Q: What chemical problem does this site pose?

A: The target, a Rieske domain-containing protein from Bacteroidota, presents exposed methionine, proline and tryptophan among acidic groups, an arginine and loop backbone. A binder has to cover the greasy parts without leaving the polar ones unpartnered.

Q: Here is the target: MKWIAINKNELKDMPIQILVVEGKKICLVHYNDEYFATSAKCPHAGADISQGWCESGYLVCPFHRYKYNLETGRGVAGQGDYIEKYSVKENENQLLIGLTESWWKRILGFII

And the starting nanobody: EVQLVESGGGLVQAGGSLRLSCVASGITLSGKNLAWYRQPPGNERDWVATIIGVDGYYADSVKGRFTVSRDNAKNTLYLQMNSLEPEDTATYYCWDNTDKIWGQGTLVTVSS

Predicted complex (target, then binder):
């Protein structure tokens, strides 16, 4: 897992925003004084999930109102799906977003 | 210059009603995903309601009491708040989710 630091001063003051981290679009959610990170696209229909809202610990897609648990990424009962979730750590000045390295990046890094 | 300006806040007794308005200038609200958020004293902003087209979606704490609507001819978003409770006390913000623009806020105080 590779950790990418983001300065909090560079974040916009909004409940849900898109960040580009290592060329990947990430949906950053600020809910109940915590930060969560997911993929930018709703798994159901590919909608921009940053156009949604948060309710009762769920990220709600605006297109079909599909809901995904902010802590786990799993859809509510009956959906049978999940949204990709990224690990987030924070300190006073920064967010650290955890990205999983692709297997070929790890292989290339160890080939001599 | 693009602005969203809320009005209609004030002091009201529990059980009372208020109608908030959010008037846009420099942009057109028609076709936009719009929302109301509120920030209770000493707390983070919480989602209250979203309007997509003519369809309103509401936080559980306000369902049946609040109604979100828009008047495209007046370039205005509304929030009708009925049966107000002391926990509804907050600064209310208009949010254009499409253009990512906050309003300036209007204070609602509900006394017991």
């Amino acid at each position: 897992m590779k950790w990418i630091a983001i300065n909090k001063n560079e974040l916009k003051d909004m409940p849900i925003q898109i960040l580009v981290v290592e060329g990947k679009k990430i949906c950053l959610v600020h809910y109940n004084d915590e930060y969560f990170a997911t993929s930018a696209k709703c798994p159901h229909a590919g909608a921009d999930i940053s156009q949604g809202w948060c309710e009762s610990g769920y990220l709600v897609c605006p297109f079909h109102r599909y809901k995904y648990n902010l802590e786990t990424g799993r859809g509510v009962a009956g959906q049978g799906d999940y949204i990709e979730k990224y690990s987030v750590k924070e300190n006073e000045n920064q967010l650290l977003i955890g990205l999983t390295e692709s297997w070929w990046k790890r292989i290339l890094g160890f080939i001599i | 210059e693009v602005q969203l300006v809320e009005s209609g806040g004030g002091l009201v007794q529990a059980g009372g009603s208020l109608r908030l308005s959010c008037v846009a200038s420099g942009i057109t609200l028609s076709g936009k995903n719009l929302a109301w958020y509120r920030q209770p004293p000493g707390n983070e902003r919480d989602w209250v309601a979203t309007i997509i087209g003519v369809d309103g979606y509401y936080a559980d704490s306000v369902k049946g009491r609040f109604t979100v609507s828009r008047d495209n001819a007046k370039n205005t978003l509304y929030l009708q708040m009925n049966s107000l409770e002391p926990e509804d006390t907050a600064t209310y913000y208009c949010w254009d989710n499409t253009d990512k623009i906050w309003g300036q806020g209007t204070l609602v105080t509900v006394s017991s």

How do they meet?

A: With each chain numbered sequentially, binder Tyr37, Trp95, Lys100 and Trp102 cover target Met14 and Pro15, while binder Arg45 forms a salt bridge with target Asp13. Binder Trp47, Thr50 and Tyr57 surround target Trp53. Every structure and binding change here comes from a prediction model, not from measurement. Edits are to the binder, and each variant is compared with the template, the best design so far.

Q: Gain, loss or no change from p.Asn97Trp?

A: A predicted loss. In CDR3, Asn97 hydrogen-bonds to the backbone of target Gln51. Tryptophan touches Ile16, Gln51 and Gly52 but gives up that bond, and the added surface apparently does not compensate.

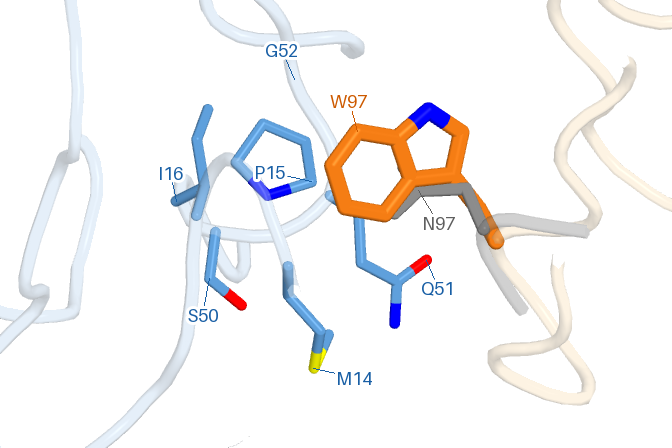
p.Asn97Trp near target Ile16, Gln51 and Gly52, with the old side chain gray, the new one orange and target residues blue. The close-ups each come from a single predicted structure, whose polar contacts are dashed; some don't hold up in repeat predictions, and the text doesn't count them.

Q: Does p.Ile52Trp + p.Thr98Ile strengthen or weaken the complex?

A: It is predicted to weaken it. Ile52 in CDR2 rests against target Pro62, and Thr98 in CDR3 grazes Gln51. The variant has no reliable placement, so neither edit can be singled out.

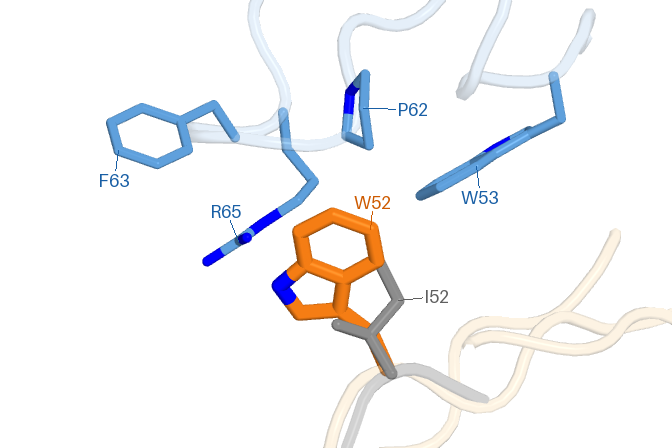
p.Ile52Trp near target Pro62 and Phe63, overlaid on the template's pose.

Q: Tell me what p.Thr50Trp does to affinity.

A: It lowers predicted affinity sharply. Thr50 in CDR2 lies against target Trp53. The variant's pose is uncertain, but a second indole plausibly does not fit there.

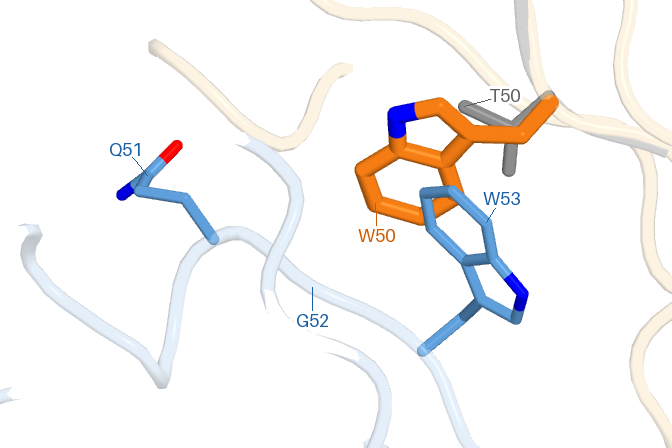
p.Thr50Trp beside target Trp53, overlaid on the template's pose.

Q: In what direction, if any, would p.Asn97His move binding?

A: Upward, in the model. Histidine keeps the bond to target Gln51's backbone, adds one to Gly52's and touches Trp53, while binder Lys100 gains a bond to Ser50. A compact polar ring seems to supply surface without sacrificing hydrogen bonding. This becomes the template.

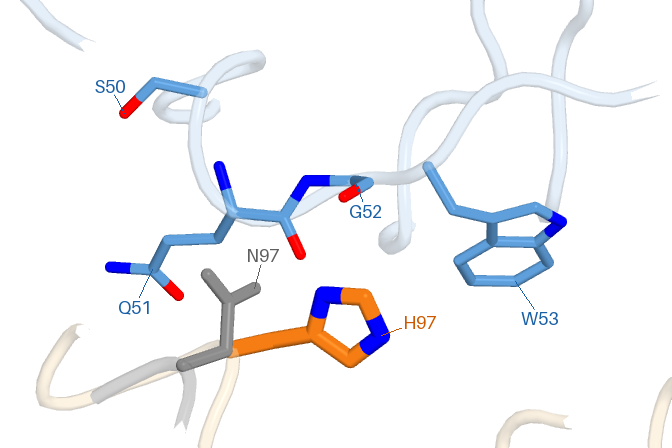
p.Asn97His beside target Gln51, Gly52 and Trp53.

Q: Is p.Thr50Met + p.Tyr57Asp neutral for binding?

A: No, it is predicted to be very detrimental. Both original CDR2 residues touch target Trp53, and Tyr57 also leans on Arg65 and hydrogen-bonds to it. No dependable pose emerges; crowding at 50 or losing the ring at 57 could be responsible.

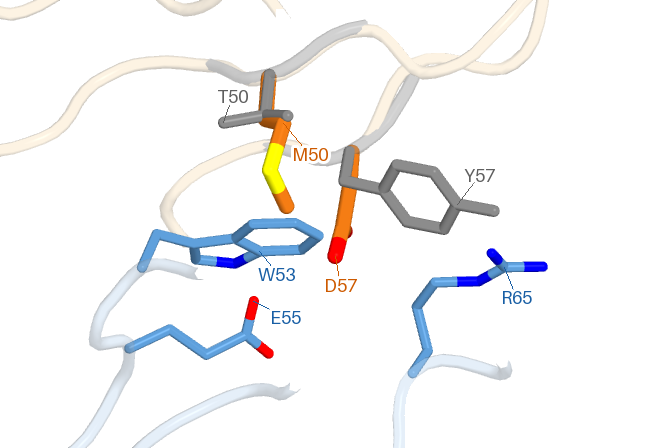
p.Thr50Met + p.Tyr57Asp near target Trp53 and Arg65, overlaid on the template's pose.

Q: Gain, loss or no change from p.Ile52Trp + p.Tyr58Ala?

A: A predicted gain, and the new template. Isoleucine touches target Trp53 and Pro62; tryptophan spans Gln51, Pro62 and Phe63. Position 58 has no stable contact either way. The binder shifts: its Asn33 bonds to Gln51's backbone and its Asp60 backbone to Glu55, while His97 loses its bonds to Gln51 and Gly52. Trp52 fared worse alongside Ile98 on the earlier template, so its value may depend on context.

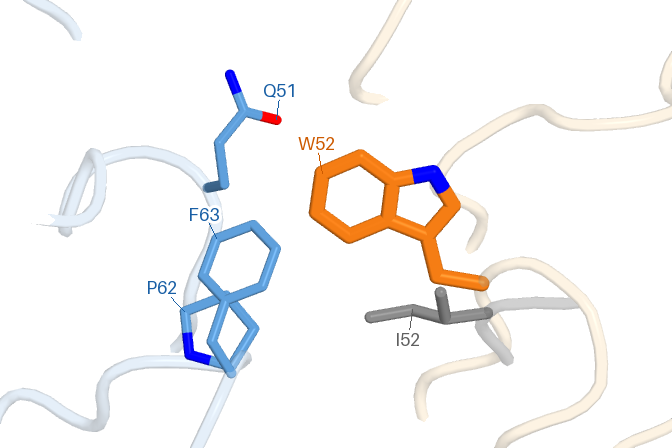
p.Ile52Trp near target Gln51, Pro62 and Phe63, with the old binder overlaid on the new pose.

Q: Does p.Tyr57Trp strengthen or weaken the complex?

A: Neither appreciably, by prediction. Tryptophan keeps contact with target Trp53 and Arg65 but lacks tyrosine's hydrogen bond to Arg65, suggesting that the aromatic face matters more than the hydroxyl. The template keeps Tyr57.

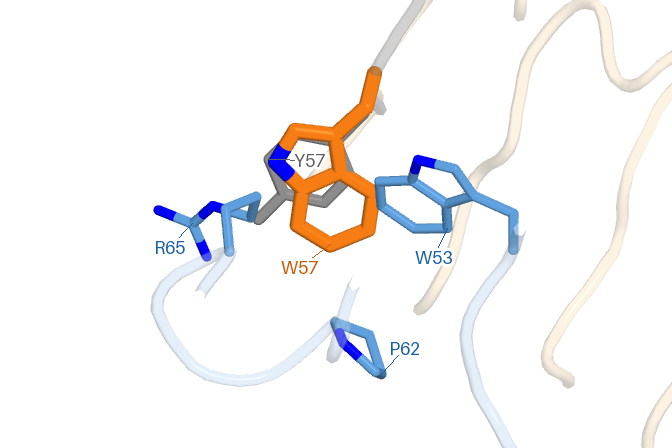
p.Tyr57Trp beside target Trp53 and Arg65.

Q: What does p.Asn33Leu + p.Trp52Gln do to affinity?

A: Predicted affinity drops steeply. Asn33 in CDR1 hydrogen-bonds to target Gln51's backbone and side chain, whereas leucine merely touches that residue. Gln52 only brushes Pro62, abandoning tryptophan's broad coverage. Either loss could matter.

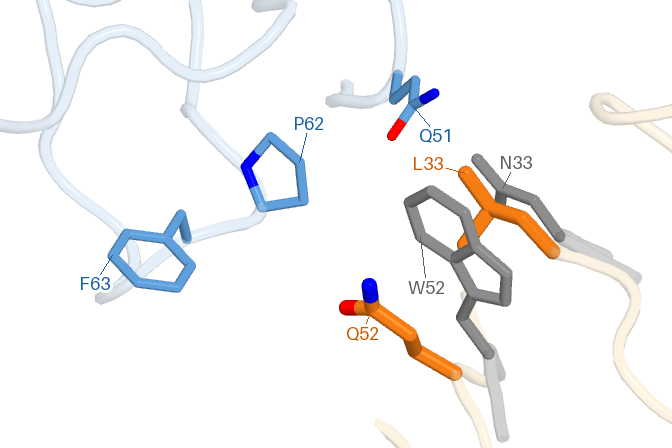
p.Asn33Leu + p.Trp52Gln near target Gln51, Pro62 and Phe63.

Q: Which way, if any, would p.His97Lys move binding?

A: Far downward, in the prediction. His97 now bonds to target Ser50's backbone and lies against Gln51. The variant cannot be placed reliably; a flexible, charged chain may be a poor substitute for the ring.

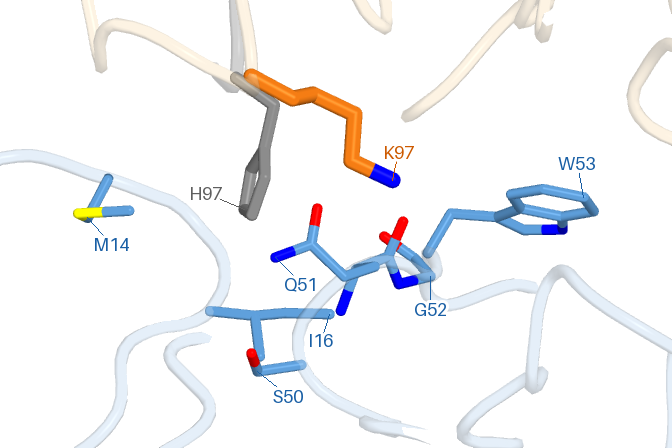
p.His97Lys near target Ser50 and Gln51, overlaid on the template's pose.

Q: Is p.Trp95Thr + p.His97Leu a neutral change?

A: No, it is expected to be detrimental. In CDR3, Trp95 covers target Met14 and Pro15, while threonine makes no lasting contact. Leu97 still touches Gln51 but cannot bond to Ser50, and binder Trp102 loses its bond to Asp13's backbone. New bonds from binder Glu44 and Lys100 apparently fall short of compensating.

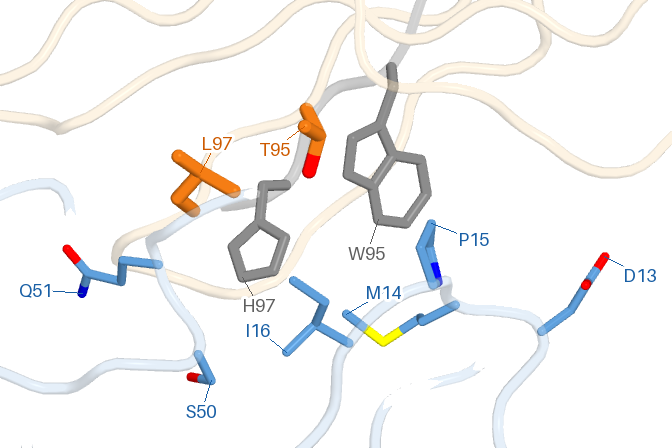
p.Trp95Thr + p.His97Leu near target Met14, Pro15, Ser50 and Gln51.

Q: Gain, loss or no change from p.Ala59Arg + p.Trp95Leu?

A: A computed gain, and both edits enter the template. Leucine keeps contact with target Met14 and Pro15, and binder His97 now reaches Met14 too, perhaps using the vacated room. Arg59 in CDR2, like alanine, only skims Glu55, though its charge may ease repulsion between that residue and binder Asp60. The credit cannot be divided.

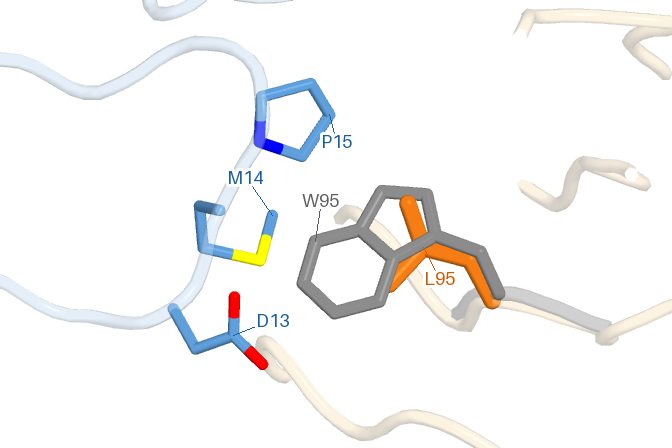
p.Trp95Leu beside target Met14 and Pro15.

Q: Does p.Asn33Ser + p.Arg59Glu strengthen or weaken the complex?

A: It greatly weakens the modelled complex. Serine keeps the bond to target Gln51's backbone but not to its side chain, and binder His97 leaves Met14. Glu59 hardly contacts target Glu55, yet puts another negative charge nearby, which may add to the cost.

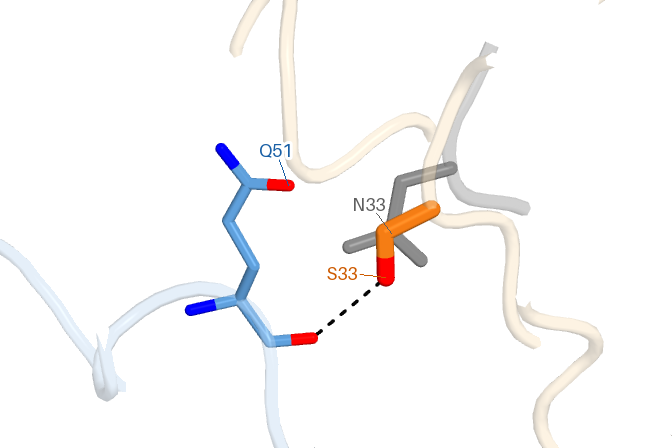
p.Asn33Ser beside target Gln51.

Q: Tell me what p.Tyr57Asp + p.Arg59Tyr does to affinity.

A: It lowers predicted affinity. Asp57 makes no stable contact, even with target Arg65. Tyr59 takes over the old tyrosine's contacts with Trp53 and Arg65, hydrogen bond included, but binder Asp60 loses its backbone bond to Glu55. Relocating the ring seems an incomplete replacement.

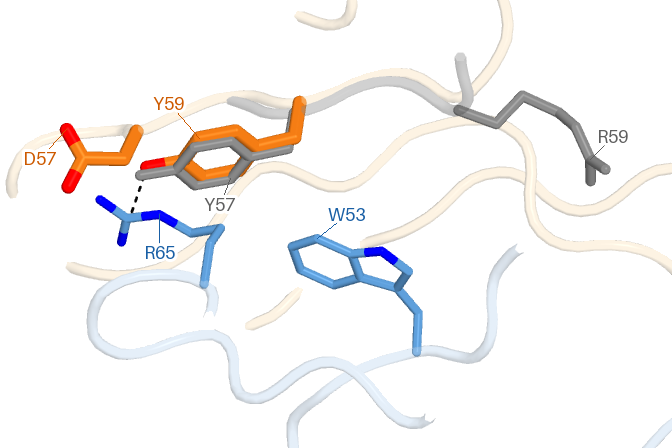
p.Tyr57Asp + p.Arg59Tyr near target Trp53 and Arg65, with the old binder overlaid on the new pose.

Q: In what direction would p.Trp52Ile + p.Leu95Trp move binding, if at all?

A: Steeply downward, by prediction. Ile52 retains target Pro62 but not Gln51, and Trp95 retains Met14 but not Pro15. Binder Asn33 loses its bonds to Gln51, although His97 regains one while leaving Met14. These reversions seem to disturb their neighbours as well.

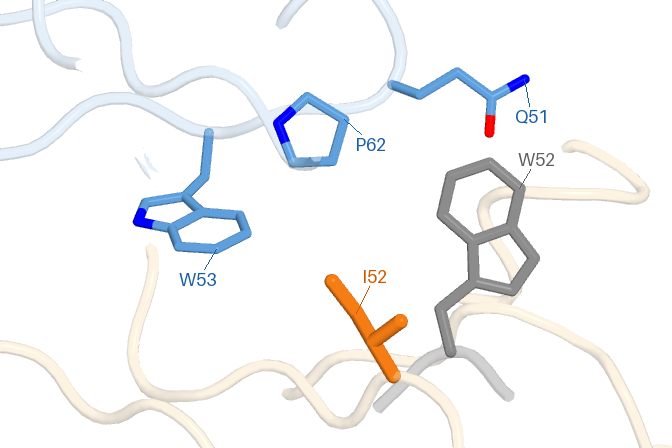
p.Trp52Ile near target Gln51, Trp53 and Pro62.

Q: Is p.Thr50Met + p.His97Asn neutral?

A: No, the model finds it detrimental. Methionine touches target Trp53 as threonine does. Asn97 bonds to Gln51's backbone instead of Ser50's and lacks histidine's contact with Met14, while binder Leu95 slips off Pro15. Reduced nonpolar coverage may outweigh the bonds gained by binder Glu44 and Lys100.

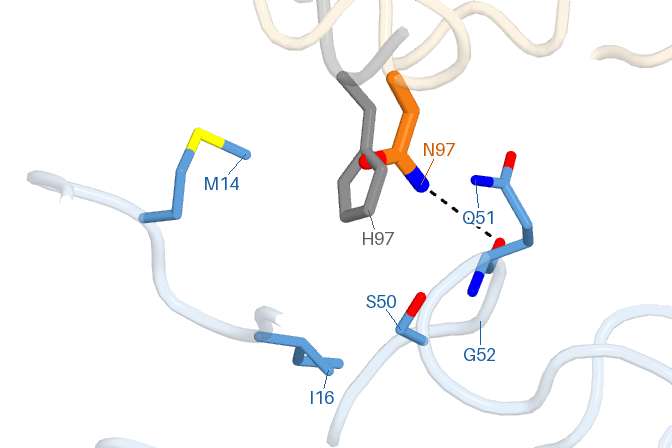
p.His97Asn near target Met14, Ser50 and Gln51.

Q: Gain, loss or no change from p.Asn33Asp + p.Tyr57Ile?

A: A large predicted loss. Aspartate lacks the amide hydrogens that Asn33 can donate to target Gln51, and isoleucine lacks the ring and hydroxyl that Tyr57 offers Trp53 and Arg65. Without a trustworthy pose, both explanations remain tentative.

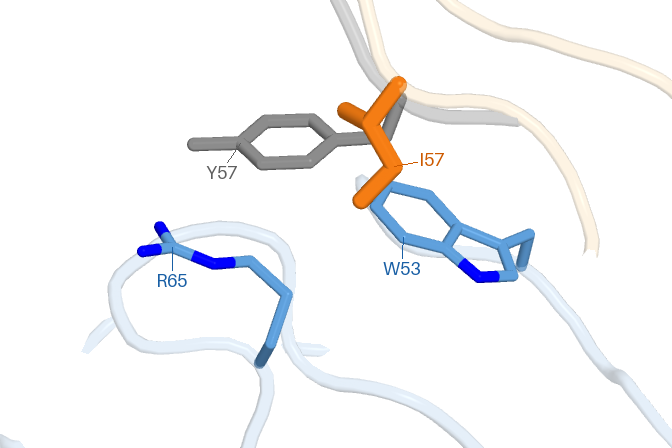
p.Tyr57Ile near target Trp53 and Arg65, overlaid on the template's pose.

Q: Which design is best overall?

A: The one carrying p.Ile52Trp + p.Tyr58Ala + p.Ala59Arg + p.Trp95Leu + p.Asn97His. It is predicted to bind far better than the start, with a confidently modelled interface.

Its sequence is: EVQLVESGGGLVQAGGSLRLSCVASGITLSGKNLAWYRQPPGNERDWVATIWGVDGYARDSVKGRFTVSRDNAKNTLYLQMNSLEPEDTATYYCLDHTDKIWGQGTLVTVSS

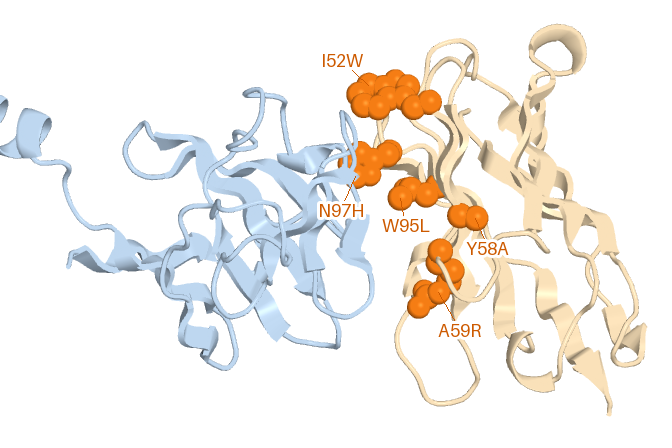
The final complex, target pale blue and binder pale orange, with side chains that differ from the start as orange spheres.

Q: What does this target want from a binder?

A: Around target Ser50 and Gln51, the predictions favor hydrogen-bonding side chains, histidine at binder position 97 and asparagine at 33, with Trp52 spanning Gln51 and Pro62. Against target Trp53, they favor a small residue at 50 and an aromatic at 57 that also meets Arg65. Over target Met14 and Pro15, they favor Leu95, in combination with Arg59 near Glu55. Binder Tyr37, Arg45, Trp47, Lys100 and Trp102 supply further contacts, but no variant changes them.

The predictions argue against tryptophan at 50 and against tryptophan or lysine at 97. On evidence from paired edits only, they also disfavor replacing Asn33, shrinking Trp52, removing the ring at 57, or placing glutamate at 59 or threonine at 95.